Client: What are the target and starting design, and how do they sit together?

Consultant: The target is a DUF6602 domain-containing protein from Pseudomonas, possibly just one domain: MSGTDLLLNSIETLRENLMLGHKQSQKYPTTVIGNERELIIESLLARVLPQNVRYGSGVIMDCYGKTSGQVDIVLECEQSFSLPITSGKQRLYFADTVAAAIEVKSDLGKQKAEAFAQSDAVQRLQRKKSKKDFRLNNQYIVPSYIIAFKGPAEKKLSDLLYKECRKKKQLYPTGILCLDPAYFFSFEPTGNYEATGDNAIFAFLCSLSNWLSFNRDSRFDIKSYLSLLN

The starting design is an 88-residue minibinder: MIREKIKKLFKEVIELLEENGFELVLDELDGIDEDEDGLSIVFQAQNKNGIHITRVIQAKGKGYDDEDLKEAYEELKEFYEELKEYFK

Folding the sequences together gives this model.
């Protein structure tokens, strides 16, 4: 069995587990298990990413006091902090120390306006760069992914981006992962990527891993945040 | 005025990007959007190899004044200088 065969088998198993969890969750009212889709995605991330990556949900703020909307999954940079808003479930994050943000949708075709607006709000938050890297000028934004269990066919994606981003003057998400049909599209500093089928989840994980690595050295602009407090 | 300085510098950034093979992905946007909540300057550009440069610069939210616009101008100027360094 080749390394390629092992990789494809592993990715297929991950996708099958995600889709099984989603299929079972559809048997319950949304009000009963509203965050179940987030938990499915978090479980995937916890099994494939290093143990030191901290996950949560909440609101991201920037050094000017602007905030995102509610973000389903926030990945923190290593050795950073966030503040609880509630009994440890909802947190306040700081754009400078967020490595990536993920929105999770059951059906992107039905939830497109919400998904793209939330992604745009995250990406418009101001980050102060912690270190210049003249070859990678994207350290100024919080990467924003949309993960959808269902969505439009891949061939319809350009029309979707036109309607939700270009017409509405909203930024393209860093990446869109759709599980059924299976595809991943990313808008990366190193180039656009498109992957279909079993490759979609792997491409997403590679994209996310690159951003986690890229954002590892981000840090606060202390003066800017303290000026908000008077 | 500061808005005219911002518009002029925005054009200079676009020219620099185009000279180096980058084009705006959102080419139907003017890249500068101003409303009652503030001013937003957006660059989302890529080259033929698919390399992206994304930057968003915003003046503060509701109630912004000329000092907020000057801060945005200084960030735009810093970005321009970084791009010049990045391209050589």
């Amino acid at each position: 069995m080749s390394g390629t065969d092992l990789l494809l088998n592993s990715i297929e198993t991950l996708r099958e587990n995600l889709m099984l969890g989603h299929k079972q969750s559809q048997k319950y009212p949304t009000t009963v298990i509203g965050n179940e889709r987030e938990l499915i995605i978090e479980s995937l991330l916890a099994r494939v990413l290093p143990q030191n990556v901290r996950y949560g949900s909440g609101v991201i703020m920037d050094c000017y006091g602007k905030t995102s909307g509610q973000v389903d999954i926030v990945l923190e940079c290593e050795q950073s902090f966030s503040l609880p808003i509630t009994s440890g479930k909802q947190r306040l994050y700081f754009a400078d120390t967020v490595a990536a943000a993920i929105e999770v949708k059951s059906d992107l075709g039905k939830q497109k306006a919400e998904a793209f607006a939330q992604s745009d709000a995250v990406q418009r938050l101001q980050r102060k760069k912690s270190k210049k890297d003249f070859r990678l000028n994207n350290q100024y934004i919080v990467p924003s992914y949309i993960i959808a269990f269902k969505g439009p066919a891949e061939k319809k994606l350009s029309d979707l981006l036109y309607k939700e981003c270009r017409k509405k003057k909203q930024l393209y998400p860093t990446g869109i992962l759709c599980l059924d049909p299976a595809y991943f599209f990313s808008f990366e500093p190193t180039g656009n990527y498109e992957a279909t089928g079993d490759n979609a989840i792997f491409a997403f994980l590679c994209s996310l891993s690159n951003w986690l690595s890229f954002n590892r050295d981000s840090r606060f602009d202390i003066k800017s945040y303290l000026s908000l407090l008077n | 005025m500061i808005r005219e300085k911002i518009k002029k510098l925005f054009k200079e950034v676009i020219e620099l990007l185009e000279e180096n093979g980058f084009e705006l992905v959102l080419d139907e946007l003017d890249g500068i959007d101003e409303d009652e909540d503030g001013l937003s300057i957006v660059f989302q550009a890529q080259n033929k190899n698919g390399i992206h440069i994304t930057r968003v610069i915003q003046a503060k939210g509701k109630g912004y004044d000329d000092e907020d616009l000057k801060e945005a101008y200084e960030e735009l100027k810093e970005f321009y200088e970084e791009l010049k360094e990045y391209f050589k």

All structures and effects of substitutions here are computed predictions, not measurements. The binder lays three strands against the target. Its V25, L26 and Q44 rest on target Y172, its H52 on F187 and its T54 on I141. From a helix, binder E75 forms a salt bridge with target K128.

Client: What happens with V to Y at position 56, I to L at position 57 and E to V at position 75?

Consultant: That is a predicted loss, with no reliable placement for the binder. Originally, V56 lies against target R124, I57 grazes target Q126 and E75 pairs with target K128. Tyrosine may crowd the site and valine cannot make that salt bridge, but their effects are inseparable.

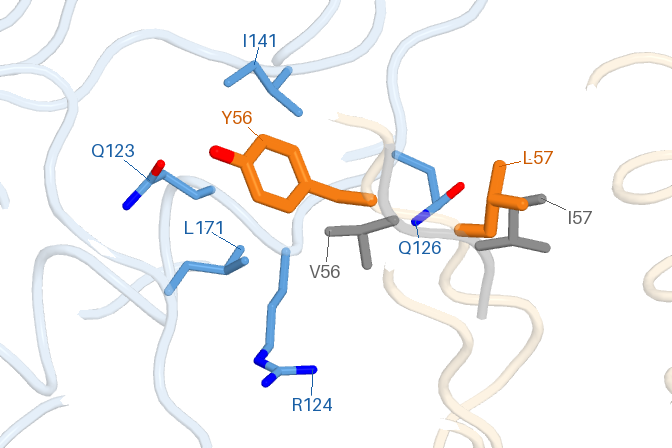
V to Y at position 56 and I to L at position 57, overlaid on the earlier pose near target R124 and Q126, with old side chains gray, new ones orange and target residues blue. Dashes in these pictures mark polar contacts in a single prediction; the discussion ignores those that don't recur across predictions.

Client: And Q to W at position 44 with K to M at position 60?

Consultant: Again a predicted loss, and the pose is uncertain. Binder Q44 fits against target L171 and Y172 and hydrogen-bonds to the Y172 backbone, which a bulky tryptophan might not manage. Binder K60's contact with target Y64 could matter too.

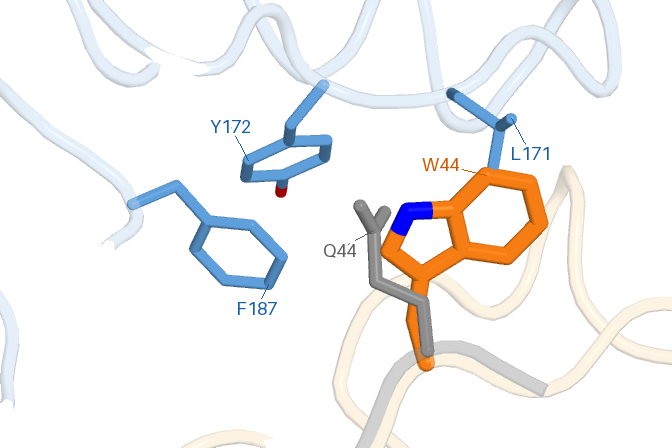
Q to W at position 44, overlaid on the earlier pose beside target L171 and Y172.

Client: How about V to D at position 25, N to H at position 49 and T to L at position 54?

Consultant: This variant shows a predicted loss, leaving its new contacts unclear. Aspartate puts a charge where binder V25 meets target Y172, and leucine adds bulk where binder T54 meets target I141. Either might hurt, while binder N49 only brushes the target beforehand.

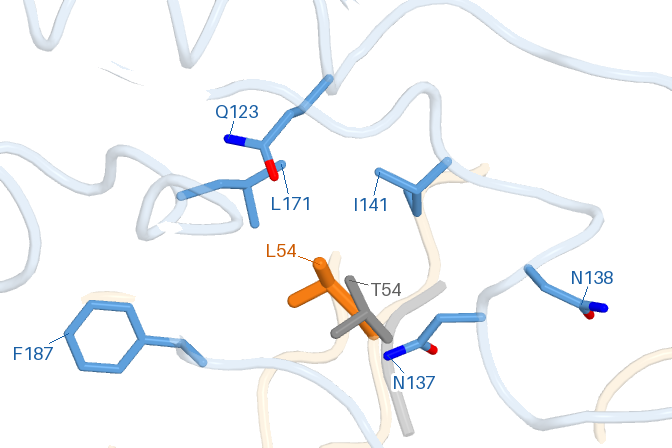
T to L at position 54, near target I141 and L171.

Client: What about Q to K at position 58 with Y to E at position 86?

Consultant: The prediction is essentially unchanged. Binder position 58 trades a hydrogen bond to target K66 for backbone-mediated ones with target Y64 and Q126, but brings a positive charge near K66. Binder position 86 shifts from target F134 to L136. These changes may offset one another.

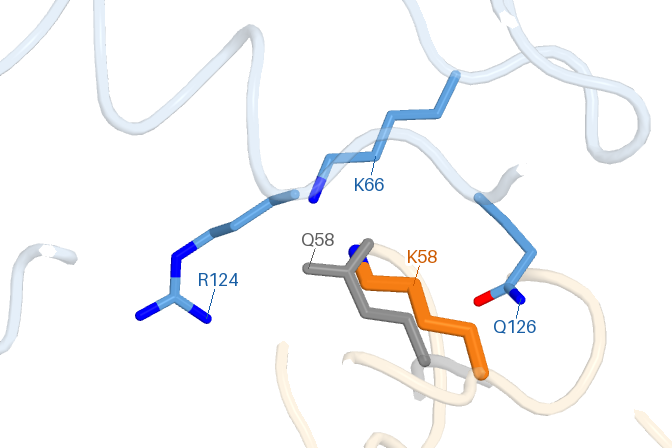
Q to K at position 58, among target K66, R124 and Q126.

Client: And E to D at position 75 alone?

Consultant: No real change is predicted. The shorter acid loses the salt bridge to target K128 and just grazes Y64, so that bridge seems dispensable.

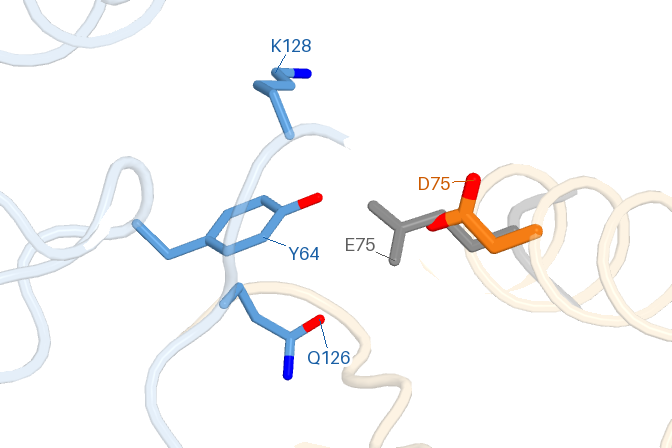
E to D at position 75, near target Y64 and K128.

Client: What do I to K at position 51 and Q to K at position 58 do?

Consultant: They bring a large predicted gain and become the current lead. Binder K51 rests on target P189, which isoleucine only skims, and K58 hydrogen-bonds to target Y64 instead of K66. Across the sheet, binder E23 gains a salt bridge with target R166, and binder L26 meets target L171. The whole interface seems to resettle, though neither lysine can take sole credit.

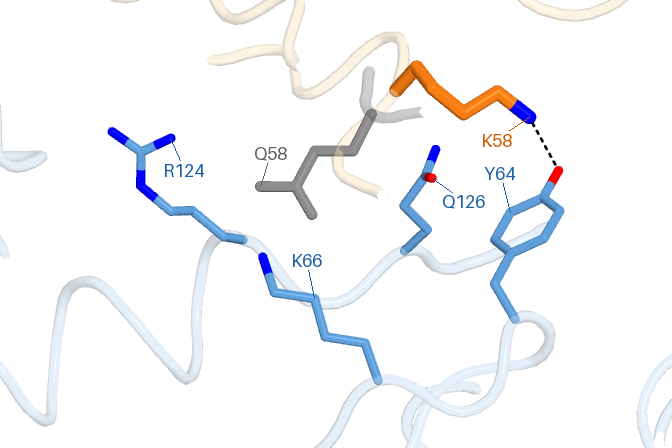
Q to K at position 58, with target Y64, K66 and Q126.

Client: How do V to I at position 25, E to D at position 28 and H to I at position 52 compare?

Consultant: They come out about level with the current lead. Binder position 25 still touches target R166 and Y172, and position 28 keeps its salt bridge with target R124. Binder position 52 retains target F187 and a backbone hydrogen bond with E188, suggesting that histidine is not essential there.

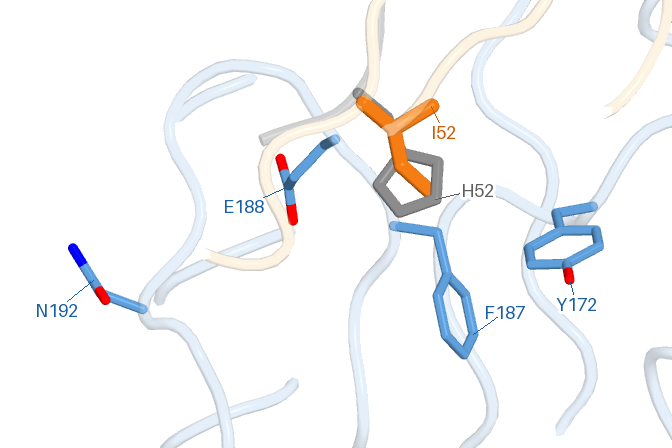
H to I at position 52, beside target F187 and E188.

Client: And V to F at position 25 with K to S at position 58?

Consultant: The pair gives a predicted loss. Binder F25 keeps valine's contacts and adds a backbone hydrogen bond with target R166. Binder S58, however, drops lysine's hydrogen bond to target Y64, so its short reach is a plausible cause.

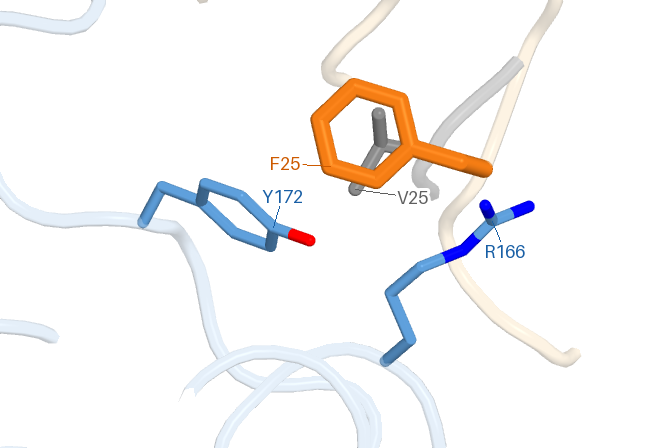
V to F at position 25, beside target R166 and Y172.

Client: What about R to M at position 55 with K to E at position 58?

Consultant: The predicted loss is large, and no dependable pose emerges. In the current lead, binder R55 lies on target Y140 and K58 bonds to target Y64. Removing one positive charge and reversing another may disrupt both contacts.

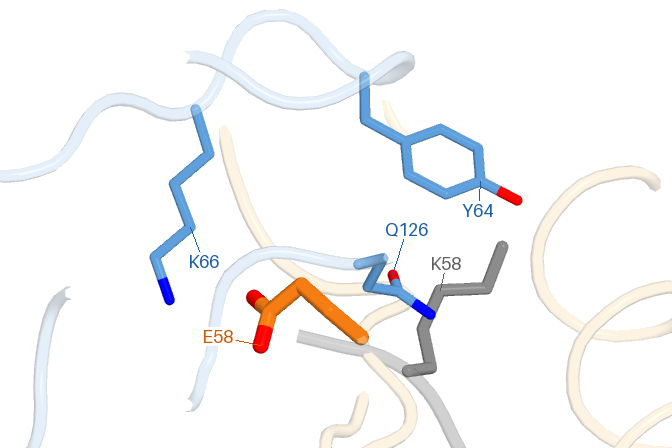
K to E at position 58, overlaid on the earlier pose near target Y64 and K66.

Client: And V to H at position 56, K to P at position 58 and A to S at position 59?

Consultant: A large predicted loss follows. Binder H56 adds a hydrogen bond to target Q126, but positions 57 and 59 lose their backbone bonds to it. Binder P58 touches target Y64 without lysine's hydrogen bond. Proline lacks a backbone NH and may distort this strand.

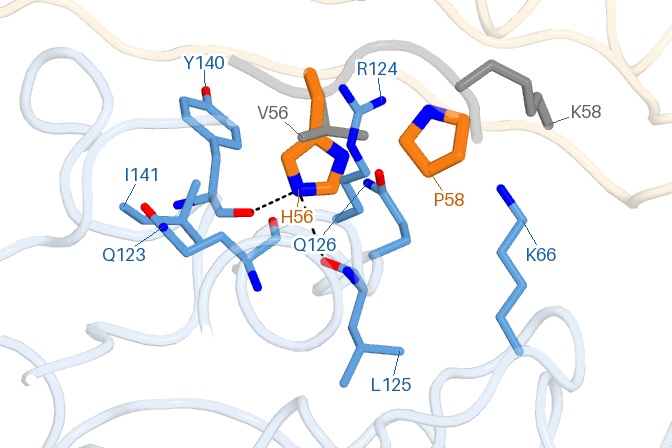
V to H at position 56 and K to P at position 58, near target R124 and Q126.

Client: How does L to D at position 26 fare with E to D at position 75?

Consultant: It suffers a large predicted loss. Binder L26 nestles against target K169 and L171, whereas aspartate merely grazes K169. Binder position 75 loses its salt bridge, now with target K131. Since that substitution is neutral in the starting design, the lost hydrophobic contact is the likelier cause.

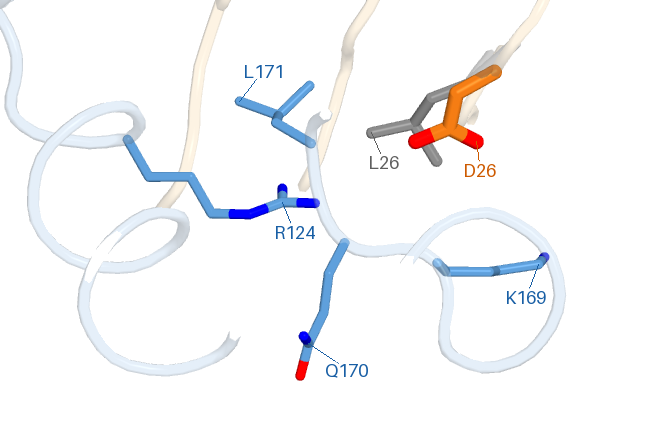
L to D at position 26, near target K169 and L171.

Client: What about S to L at position 40 with Q to K at position 46?

Consultant: Here too the predicted loss is large. Binder position 40 only brushes target R124 either way, while position 46 moves from the edge of target Y172 onto Y162. Binder V25 loses target Y172, and binder H52 loses its backbone bond with target E188. Lysine near target R166 might unsettle this region through repulsion.

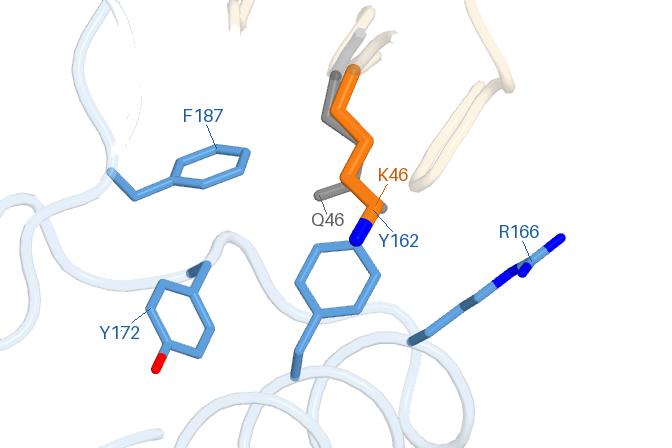
Q to K at position 46, among target Y162, R166 and Y172.

Client: And L to V at position 26, H to V at position 52 and E to F at position 82?

Consultant: Together they yield a predicted gain and become the current lead. Binder V26 keeps target K169 and L171 and adds Q170. Binder V52 retains target F187 and the E188 backbone bond, while binder F82 adds target N137 to the F134 contact. Valines suit strands and phenylalanine offers more nonpolar surface, but no substitution is isolated.

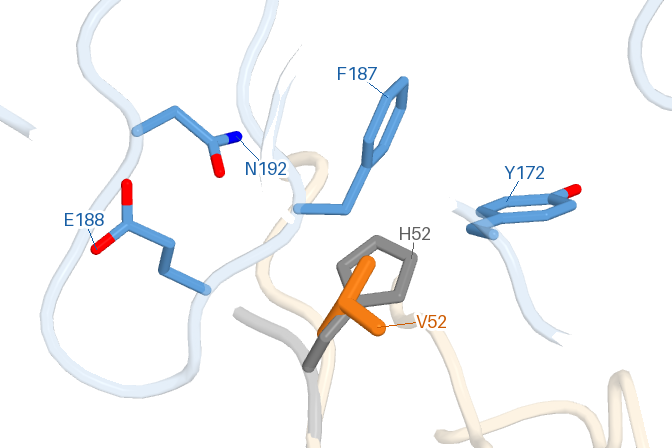
H to V at position 52, beside target F187 and E188.

Client: What does K to S at position 51 do?

Consultant: It produces a predicted loss. Both side chains only skim target E188 and P189, though binder Y86 loses its contact with P189. Lysine might offer a loose attraction to E188, but the contacts do not settle this.

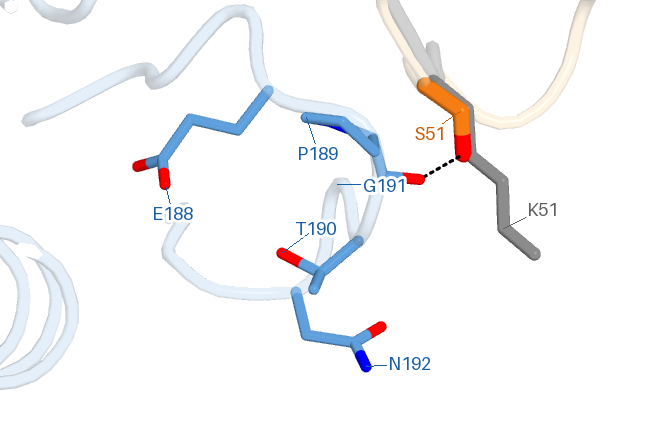
K to S at position 51, near target E188 and P189.

Client: And E to D at position 75 in the current lead?

Consultant: This time it is a predicted gain, making a new current lead. Glutamate's hydrogen bond to target Q126 disappears, and aspartate makes no lasting target contact. Binder A59 regains its backbone bond with Q126 as K58 loses one, so the shorter acid may let the strand readjust.

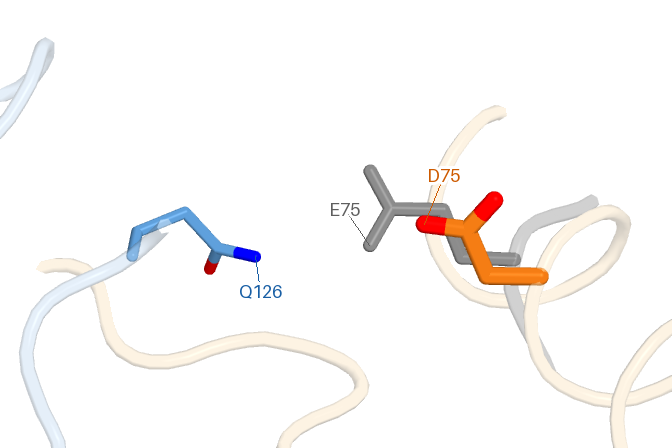
E to D at position 75, near target Q126.

Client: Which design is best overall?

Consultant: That variant, with a large predicted gain over the start and a confidently modelled interface. It carries V26, K51, V52, K58, D75 and F82: MIREKIKKLFKEVIELLEENGFELVVDELDGIDEDEDGLSIVFQAQNKNGKVITRVIKAKGKGYDDEDLKEAYEDLKEFYEFLKEYFK

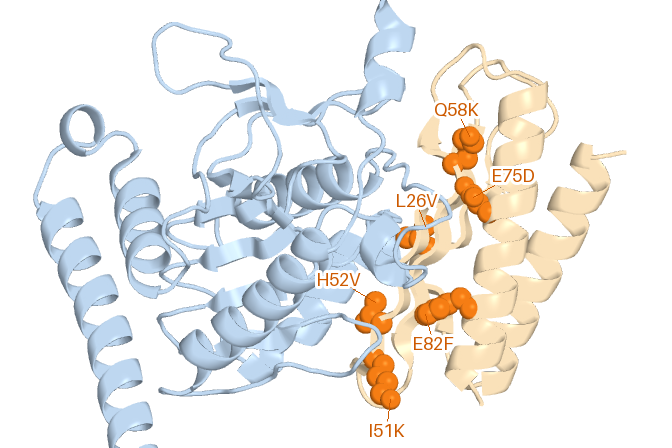
The final complex, with the target pale blue, the binder pale orange and side chains differing from the start as orange spheres.

Client: So what does this target want from a binder?

Consultant: The predictions favor a sheet with hydrophobic side chains at binder positions 25, 26 and 52, covering target Y172, L171 and F187. They favor keeping binder Q44 and Q46 hydrogen-bonded at target Y172, T54 against target I141 and R55 on target Y140. Acids at binder positions 23 and 28 complement target R166 and R124.

Lysine is favored at binder position 51 and at 58, where it reaches target Y64. In the binder's helix, phenylalanine at 82 accompanies a gain, while aspartate at 75 helps only in the right context. The predictions caution against acids at 25 or 26, aromatic bulk at 44 or 56, lysine at 46, and serine, glutamate or proline at 58, although all those warnings come from combined substitutions.